Nanobody design against the YcgL domain-containing protein CVV10_02780

A surface that mixes greasy side chains, charges and exposed backbone poses an awkward chemical problem: a binder has to cover the nonpolar parts without leaving buried polar groups unpaired. The surface here belonged to CVV10_02780, a YcgL domain-containing protein from Gammaproteobacteria, and the sequence used may be a single domain of it.

Target sequence: MDDKRLLCTVYRSPKREGMYLYVRKDADLGELPEGLRKVFGAPALAMNLLLHAGRPLARVPVETVMTAIREQGFYLQMPPAESEPPLPLARNPDDA

Starting nanobody (VHH): QVQLVETGGGLVQAGGSLRLSCVASGGTSSIYSVGWFRQAPGKERDFVAGIILALDVTYYQDSVKGRFTISRDNAKNTVYLQMNSLKPEDTAVYYCKAGVYIDRRRGLEADVWGRGTLVTVSS

Computed backbone of the complex, before any changes:
């Protein structure tokens, strides 16, 4: 695989709004971890993207996504609402 | 900022066990996932096991399924990798990686890596 470019398919989760799965365009989705497949649900095609250093992503460095796909076969983008604690003001402020 | 430190590496005979620890500090409430990776000399870094904390989903590379278990202790800000039935091919530097929100409302994310801990499995 060319280290400079990676053709990727992005899937949307029907079960978890805002959750996206990035894989190589030719990936066999049956090879993804079983627990991930159960949580993600039937993948809905969102788009195909050609990833490279000249295409910045809105939420994460493009290199992070490319590395994850090469190393573990996928990158999972978590929805912002599901990752946020329900009571953030009651938590330790050292996160500021 | 989030910092990760791996411990628990060492020399062990084939068939033995080790437990690795990944201790997180600094802004740990922003961590949404933790993964273990390994890199053998002269090879690319490979995924080993991961946990998606908010979803309580664990997942493993096929070669370690049934032998390795990822778990967590939130009170200690620690993720563990229990490695059983170790083989010489498991010899590598093991790294933990945290997926971290930089800005939770915008969903901005980054990866943070530890320095690694060496595991050597002798035959």
């Amino acid at each position: 695989m060319d280290d400079k470019r990676l053709l990727c398919t992005v899937y949307r989760s029907p079960k978890r709004e805002g959750m996206y799965l990035y894989v190589r365009k030719d990936a066999d989705l049956g090879e993804l971890p079983e627990g991930l497949r159960k949580v993600f649900g039937a993948p809905a095609l969102a788009m195909n993207l050609l990833l490279h250093a000249g295409r910045p992503l809105a939420r994460v460095p493009v290199e992070t996504v490319m590395t994850a796909i090469r190393e573990q076969g996928f990158y999972l983008q978590m929805p912002p609402a599901e990752s946020e604690p329900p009571l953030p003001l009651a938590r330790n402020p050292d996160d500021a | 900022q989030v910092q990760l430190v791996e411990t628990g590496g060492g020399l062990v005979q084939a068939g033995g066990s080790l437990r690795l620890s990944c201790v997180a500090s600094g802004g740990t409430s922003s961590i949404y996932s933790v993964g273990w990776f390994r890199q053998a000399p002269g090879k690319e870094r490979d995924f080993v096991a991961g946990i998606i904390l908010a979803l309580d989903v664990t997942y493993y590379q096929d070669s370690v399924k049934g032998r390795f278990t990822i778990s967590r202790d939130n009170a200690k800000n620690t993720v563990y990798l229990q490695m059983n039935s170790l083989k010489p091919e498991d010899t590598a530097v093991y790294y933990c990686k945290a997926g971290v929100y930089i800005d939770r409302r915008r969903g901005l994310e980054a990866d943070v890596w530890g320095r690694g801990t060496l595991v050597t499995v002798s035959s």

All structures and effects described here were computed from predicted complexes, judged at the interface, and none was measured. Residues are numbered sequentially along each chain, with no antibody scheme. Every swap was made in the binder, on the running best, which at first was the starting nanobody, a design with no reliably predicted position on the target.

R104V, in CDR3, was computed to be unfavorable. It traded a long, charged side chain for a short, branched one. Neither version settled on the target, so no contact could account for the difference, and the binder kept Arg104.

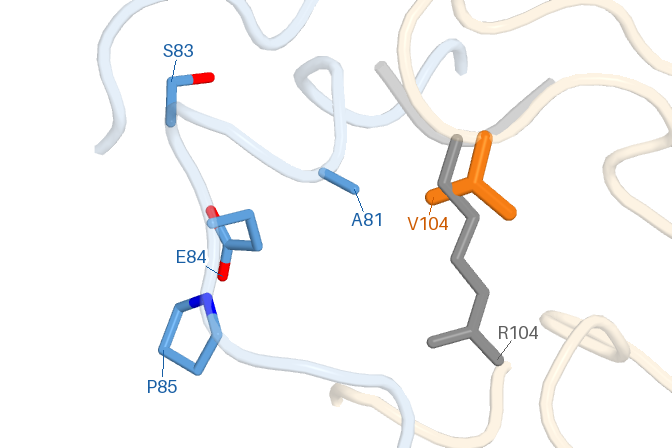
R104V near target Ala81, Ser83, Glu84 and Pro85, with the old side chain in gray, the new one in orange and target residues in blue. The close-ups each come from a single predicted structure, whose polar contacts are dashed; some don't hold up in repeat predictions, and the text doesn't count them.

V57S, in CDR2, gave a poorer predicted binder. Serine replaced a small nonpolar group with a hydroxyl, but with the complex still uncertain, the loss could not be tied to any target residue. Val57 stayed.

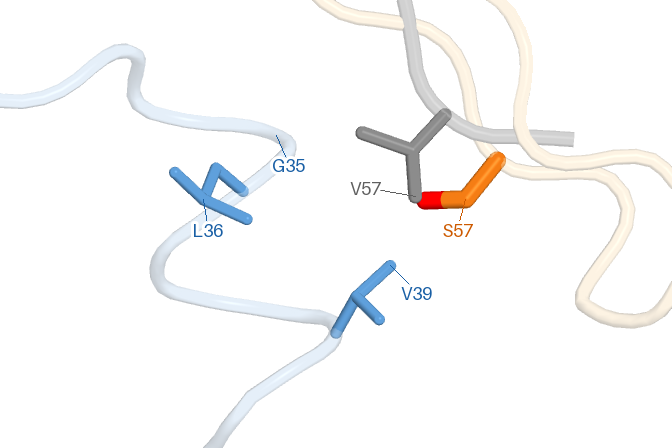
V57S beside target Gly35, Leu36 and Val39.

G99T+E109L left the modelled interface essentially unchanged. The pair restricted the CDR3 backbone at one position and removed a negative charge at another, yet no dependable binding mode appeared. The variant was set aside.

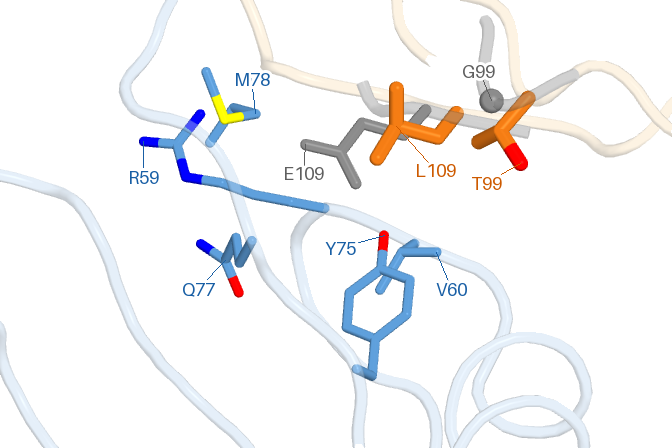
G99T+E109L with target Arg59, Val60, Tyr75, Gln77 and Met78.

The V57M variant was predicted to bind worse, again without a trustworthy placement. Both a polar replacement and a longer nonpolar one had now fallen short, which suggested that valine's compact, branched shape suited this CDR2 position. Valine was retained.

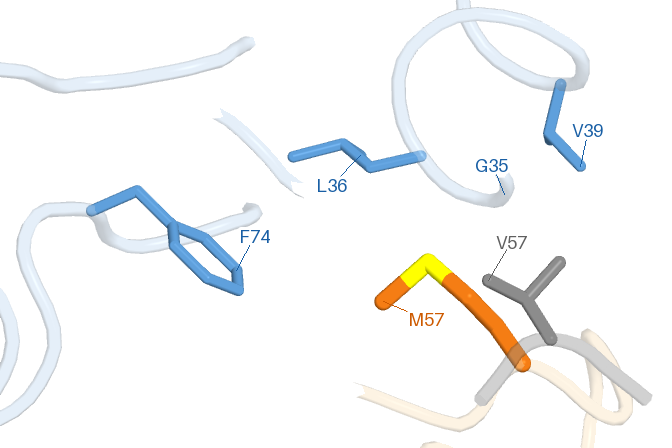
V57M beside target Gly35, Leu36, Val39 and Phe74.

L108R made no appreciable difference to predicted binding. An extra positive charge in CDR3 left the nanobody's position as uncertain as before, and the running best kept Leu108.

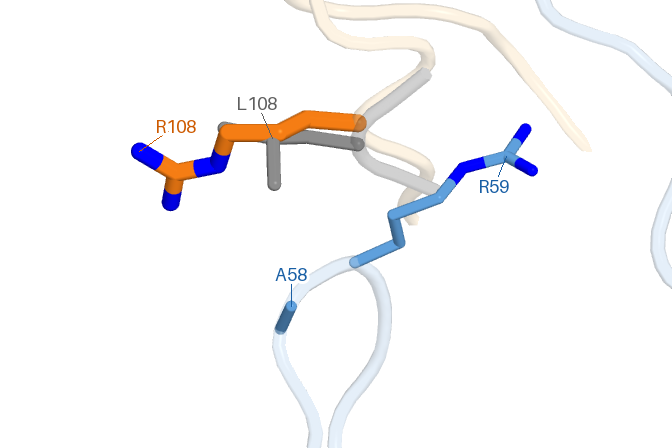
L108R near target Ala58 and Arg59.

With S29D+E109L, the modelled interface improved greatly, and a defined complex emerged. Binder Leu109 lay against target Val60 and Gln77 and formed a main-chain hydrogen bond with target Arg59, while Asp29 in CDR1 only grazed target Ala90 and Arg91. Leucine is plausibly easier to bury there than a carboxylate. However, E109L had brought no gain alongside G99T, so either Asp29 contributed or Thr99 had masked the benefit. This variant became the running best.

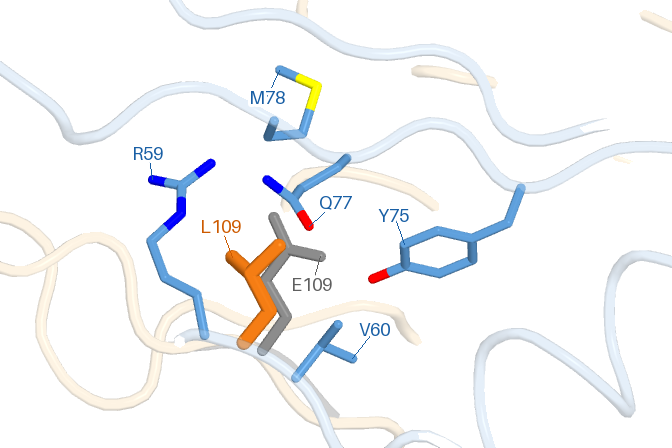
E109L with target Arg59, Val60, Tyr75, Gln77 and Met78.

L53S, in CDR2, was computed to be favorable and was carried forward. Binder Leu53 had rested on target Leu89, whereas serine found no lasting partner. Elsewhere, binder Asp111 came into contact with target Thr64. Giving up a nonpolar contact is no obvious route to a gain, so a small readjustment of the complex may have been responsible.

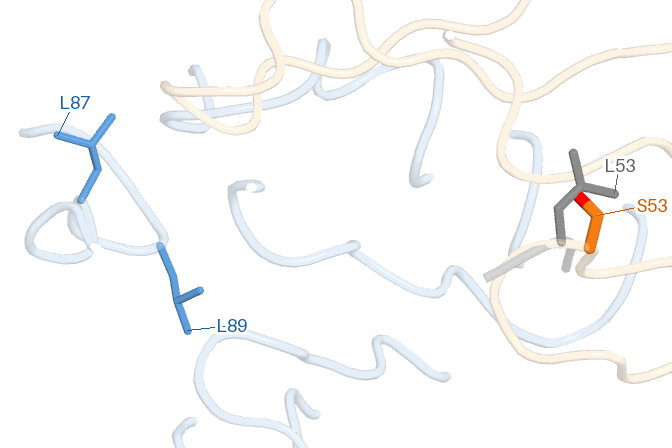
L53S near target Leu87 and Leu89.

V34I+S53L+L55V+G107L produced a better predicted binder, seated differently on the target. Binder Leu55 had touched target Arg16, Met19 and Val39; the shorter valine fitted against target Val39 and Met78. In CDR3, Gly107 had skimmed target Arg59 and Pro80, and leucine now pressed against target Gln77 and Pro80. Ile34 and the restored Leu53 made no persistent contact.

In the new orientation, binder Tyr32 met target Tyr75 and hydrogen-bonded to the backbone of target Leu76, and binder Ile52 reached target Phe74. Binder Arg45 lost its salt bridge to target Glu71, and binder Tyr101 gave up its packing against target Met78 and its hydrogen bond to the backbone of target Pro79. The new nonpolar contacts probably outweighed these losses, although no single swap could be credited. All four were kept.

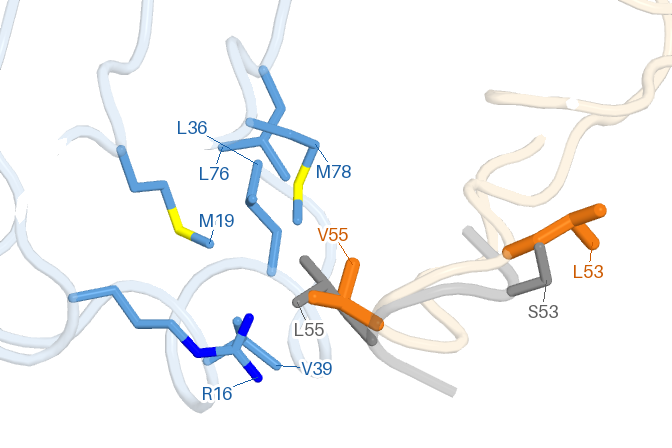
L55V and S53L with target Arg16, Met19, Leu36, Val39, Leu76 and Met78.

L107P made the modelled interface deteriorate sharply, and the nanobody no longer had a reliable placement. Binder Leu107 had covered target Gln77 and Pro80. Proline has less reach, lacks a backbone NH and constrains the chain, so it may have both removed that packing and distorted CDR3. Leucine remained.

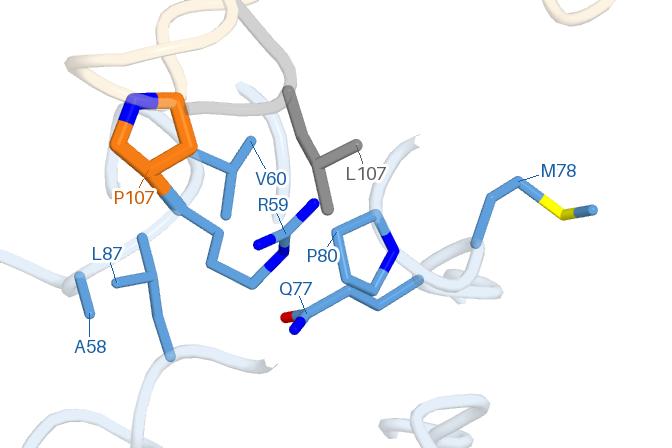
L107P with target Arg59, Val60, Gln77, Met78 and Pro80.

Y32K+Y59D+Y101H+L109R was predicted to bind far worse, with no settled complex. Binder Tyr32 had lain against target Tyr75 and Met78 and bonded to the target Leu76 backbone, and binder Tyr59 had contacted target Gln72 and Phe74. Tyr101 and Leu109 had been at the fringe of the interface. Placing charges against a largely nonpolar patch was a likely cause, though the swaps could not be separated. None was kept.

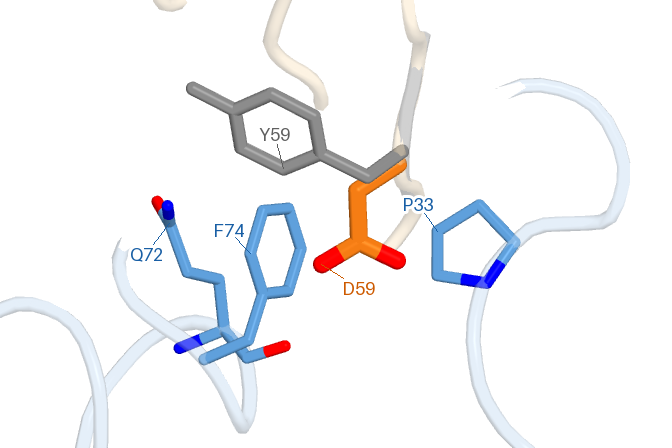
Y59D, overlaid on the earlier design's pose, with target Pro33, Gln72 and Phe74.

G99L+A110I gave a better predicted binder and became the running best. Neither CDR3 position held a steady target contact before or after. Nearby, however, binder Leu107 gained contact with target Arg59, and binder Leu109 settled against target Tyr75. The bulkier side chains may have supported the loop from within, presenting its leucines more effectively.

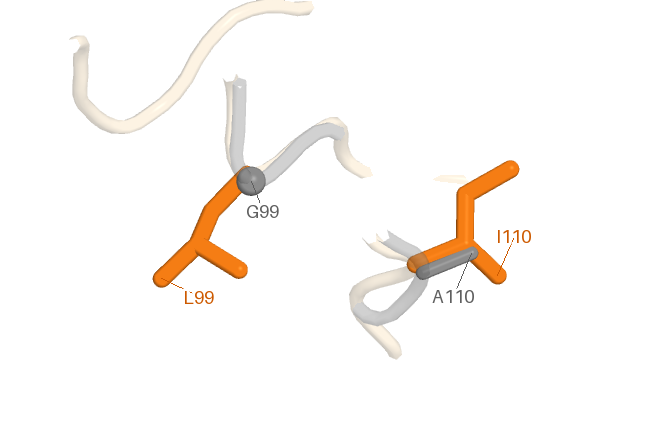
G99L+A110I, with no target residue close enough to be drawn.

V55L+Y59L+R104D+R106F was computed to be strongly unfavorable, and the defined binding mode disappeared. Binder Val55 had contacted target Val39 and Met78, and binder Tyr59 had spanned target Pro33, Gln72 and Phe74. Binder Arg104 had shared a main-chain hydrogen bond with target Ala81, while Arg106 only brushed target Arg59 and Val60. Aspartate at 104 might have been repelled by the acidic stretch following target Ala81, or Leu55 might have crowded the shifted interface. The cause stayed unresolved, and the variant was dropped.

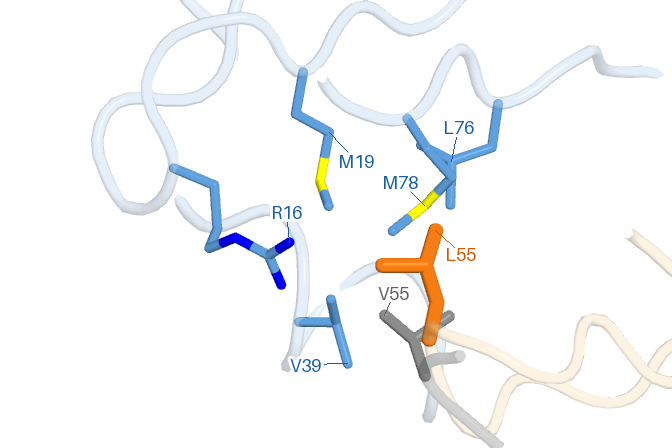
V55L, overlaid on the earlier design's pose, with target Arg16, Met19, Val39, Leu76 and Met78.

K97Y, at the base of CDR3, yielded a much poorer predicted binder that could not be placed with confidence. Binder Lys97 had made only glancing contact with target Glu71, too little to explain so large an effect. Its positive charge may have complemented that acid, or the tyrosine ring may have disturbed the loop. Lys97 was retained.

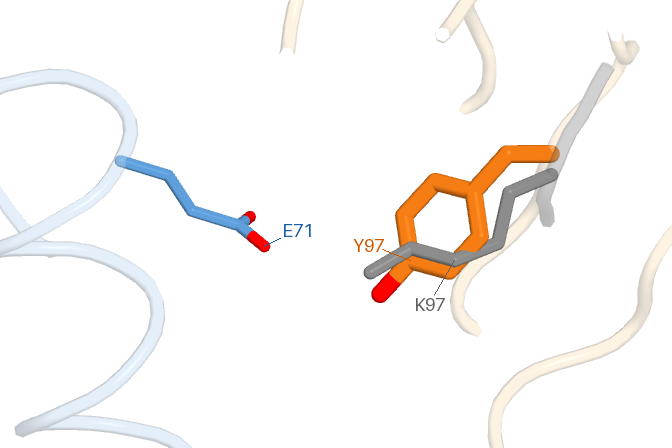
K97Y, overlaid on the earlier design's pose, with target Glu71.

Y59S was computed to be roughly neutral. The binder's tyrosine had covered target Pro33, Gln72 and Phe74. Serine lost Pro33 but still touched Phe74 and formed a hydrogen bond to Gln72, which perhaps compensated for the missing ring. An aromatic residue was therefore not essential here, although the running best kept Tyr59.

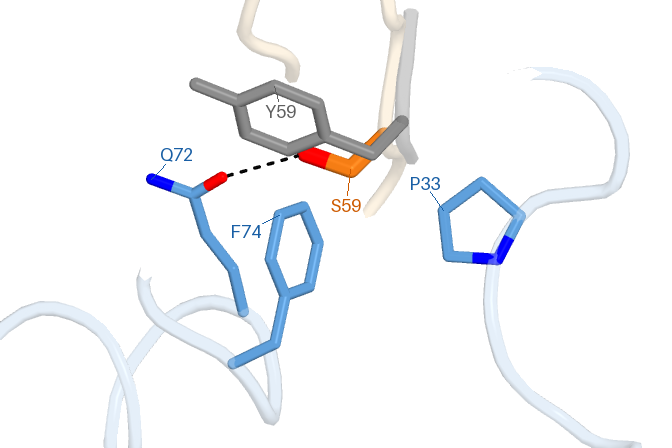
Y59S with target Pro33, Gln72 and Phe74.

With R104N+R105K+L107W+L108W, the modelled interface deteriorated. The binder lost the backbone hydrogen bonds from Arg104 to target Ala81 and from Arg105 to target Arg59. Binder Trp107 still met target Arg59 and Pro80 but no longer Gln77, while Trp108 added target Val60 to the existing contact with Pro61. Since any of these residues could supply the same backbone groups, the lost bonds suggested a displaced loop, possibly pushed by the large rings. The swaps were discarded.

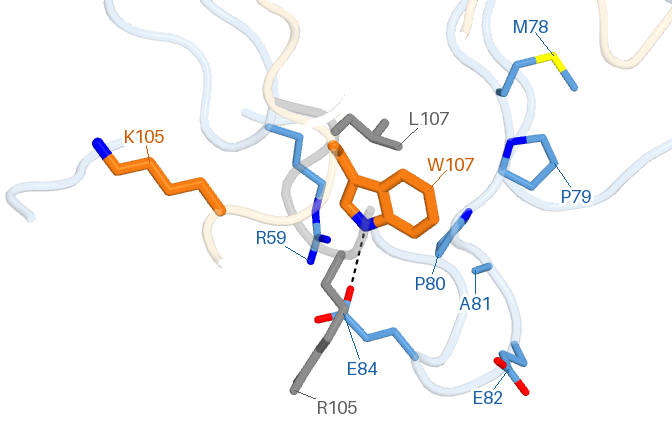
L107W and R105K with target Arg59, Met78, Pro79, Pro80, Ala81 and Glu82.

R105D+L107S was predicted to bind worse, and the nanobody shifted. Binder Asp105 merely skirted target Arg59, without the earlier hydrogen bond or a salt bridge. Ser107 kept contact with that arginine but lost target Gln77 and Pro80. The binder's Arg104 also let go of target Ala81, and its Leu108 left target Pro61. A new hydrogen bond from binder Tyr59 to target Gln72 apparently could not offset a loosened CDR3, and the running best stood.

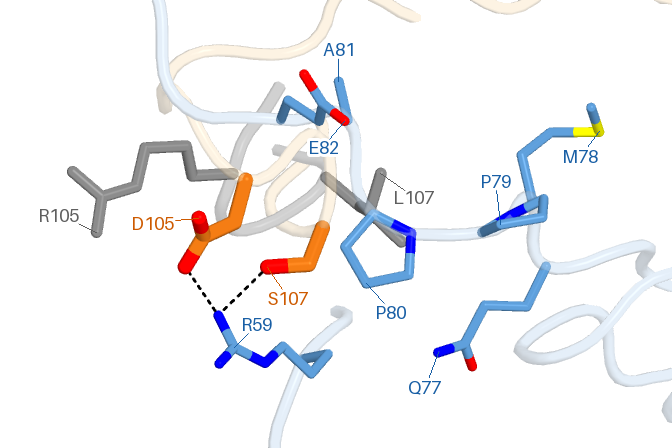
R105D+L107S with target Arg59, Gln77, Met78, Pro79, Pro80, Ala81 and Glu82.

G27D left predicted binding about where it was. Neither glycine nor aspartate at this CDR1 position engaged the target consistently, as would be expected of a site outside the interface. The swap was not adopted.

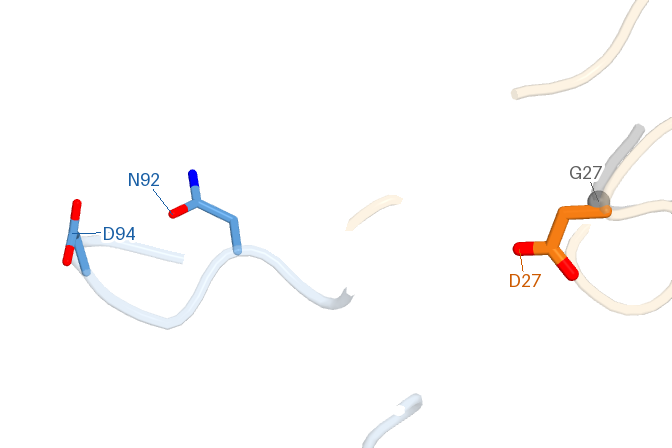
G27D near target Asn92 and Asp94.

Y59G+Y101D caused a severe deterioration of the modelled interface, leaving no dependable complex. Glycine removed the binder side chain facing target Pro33, Gln72 and Phe74, and aspartate put a charge where binder Tyr101 had lightly touched target Met78. Serine had been tolerated at 59, so loss of that ring alone was an unlikely explanation. Glycine's flexibility and lack of a hydroxyl, or the change at 101, may have mattered. The variant was rejected.

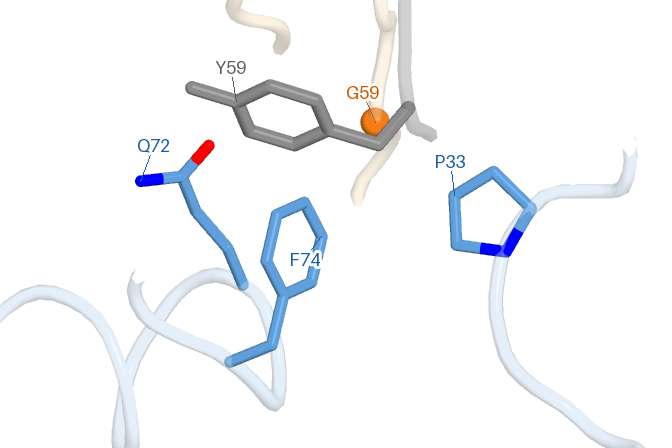
Y59G, overlaid on the earlier design's pose, with target Pro33, Gln72 and Phe74.

The best design overall was the one reached with G99L+A110I. It differed from the start by S29D+V34I+L55V+G99L+G107L+E109L+A110I and was a far better predicted binder, with a confidently modelled interface.

Final sequence: QVQLVETGGGLVQAGGSLRLSCVASGGTDSIYSIGWFRQAPGKERDFVAGIILAVDVTYYQDSVKGRFTISRDNAKNTVYLQMNSLKPEDTAVYYCKALVYIDRRRLLLIDVWGRGTLVTVSS

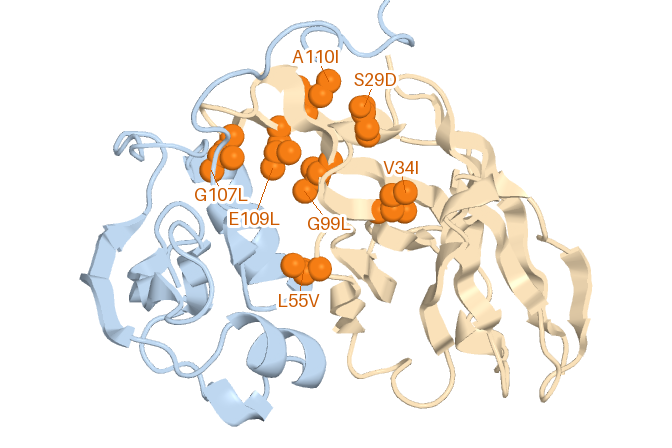
The whole final complex, with the target in pale blue, the binder in pale orange and side chains that differ from the start as orange spheres.

The predictions favored broad nonpolar coverage of the target from Phe74 to Pro80 and its neighbors, secured by backbone hydrogen bonds. Binder Tyr32 supplied a ring for target Tyr75 and Met78 and a hydrogen bond to Leu76. Aliphatic side chains suited CDR2, with Ile52 on target Phe74 and Leu76, Val55 on target Val39 and Met78, and Val57 on target Leu36. Framework Phe37 and Phe47 covered target Glu71, the latter also reaching Gln72. Binder position 59 accepted tyrosine or serine, both able to hydrogen-bond to target Gln72.

In CDR3, the models favored leucines: 107 against target Arg59, Gln77 and Pro80, 108 against target Pro61, and 109 against target Tyr75. Bulky aliphatic residues at 99 and 110 seemed to support them, while binder Arg104 and Arg105 bonded through their backbones to target Ala81 and Arg59, respectively. The clearest swaps to avoid were proline at 107 and tyrosine in place of Lys97. On weaker evidence from combined swaps, the predictions also disfavored new charges on the binder's contact face, replacing Arg104 or Arg105, and making Leu107 much smaller or larger.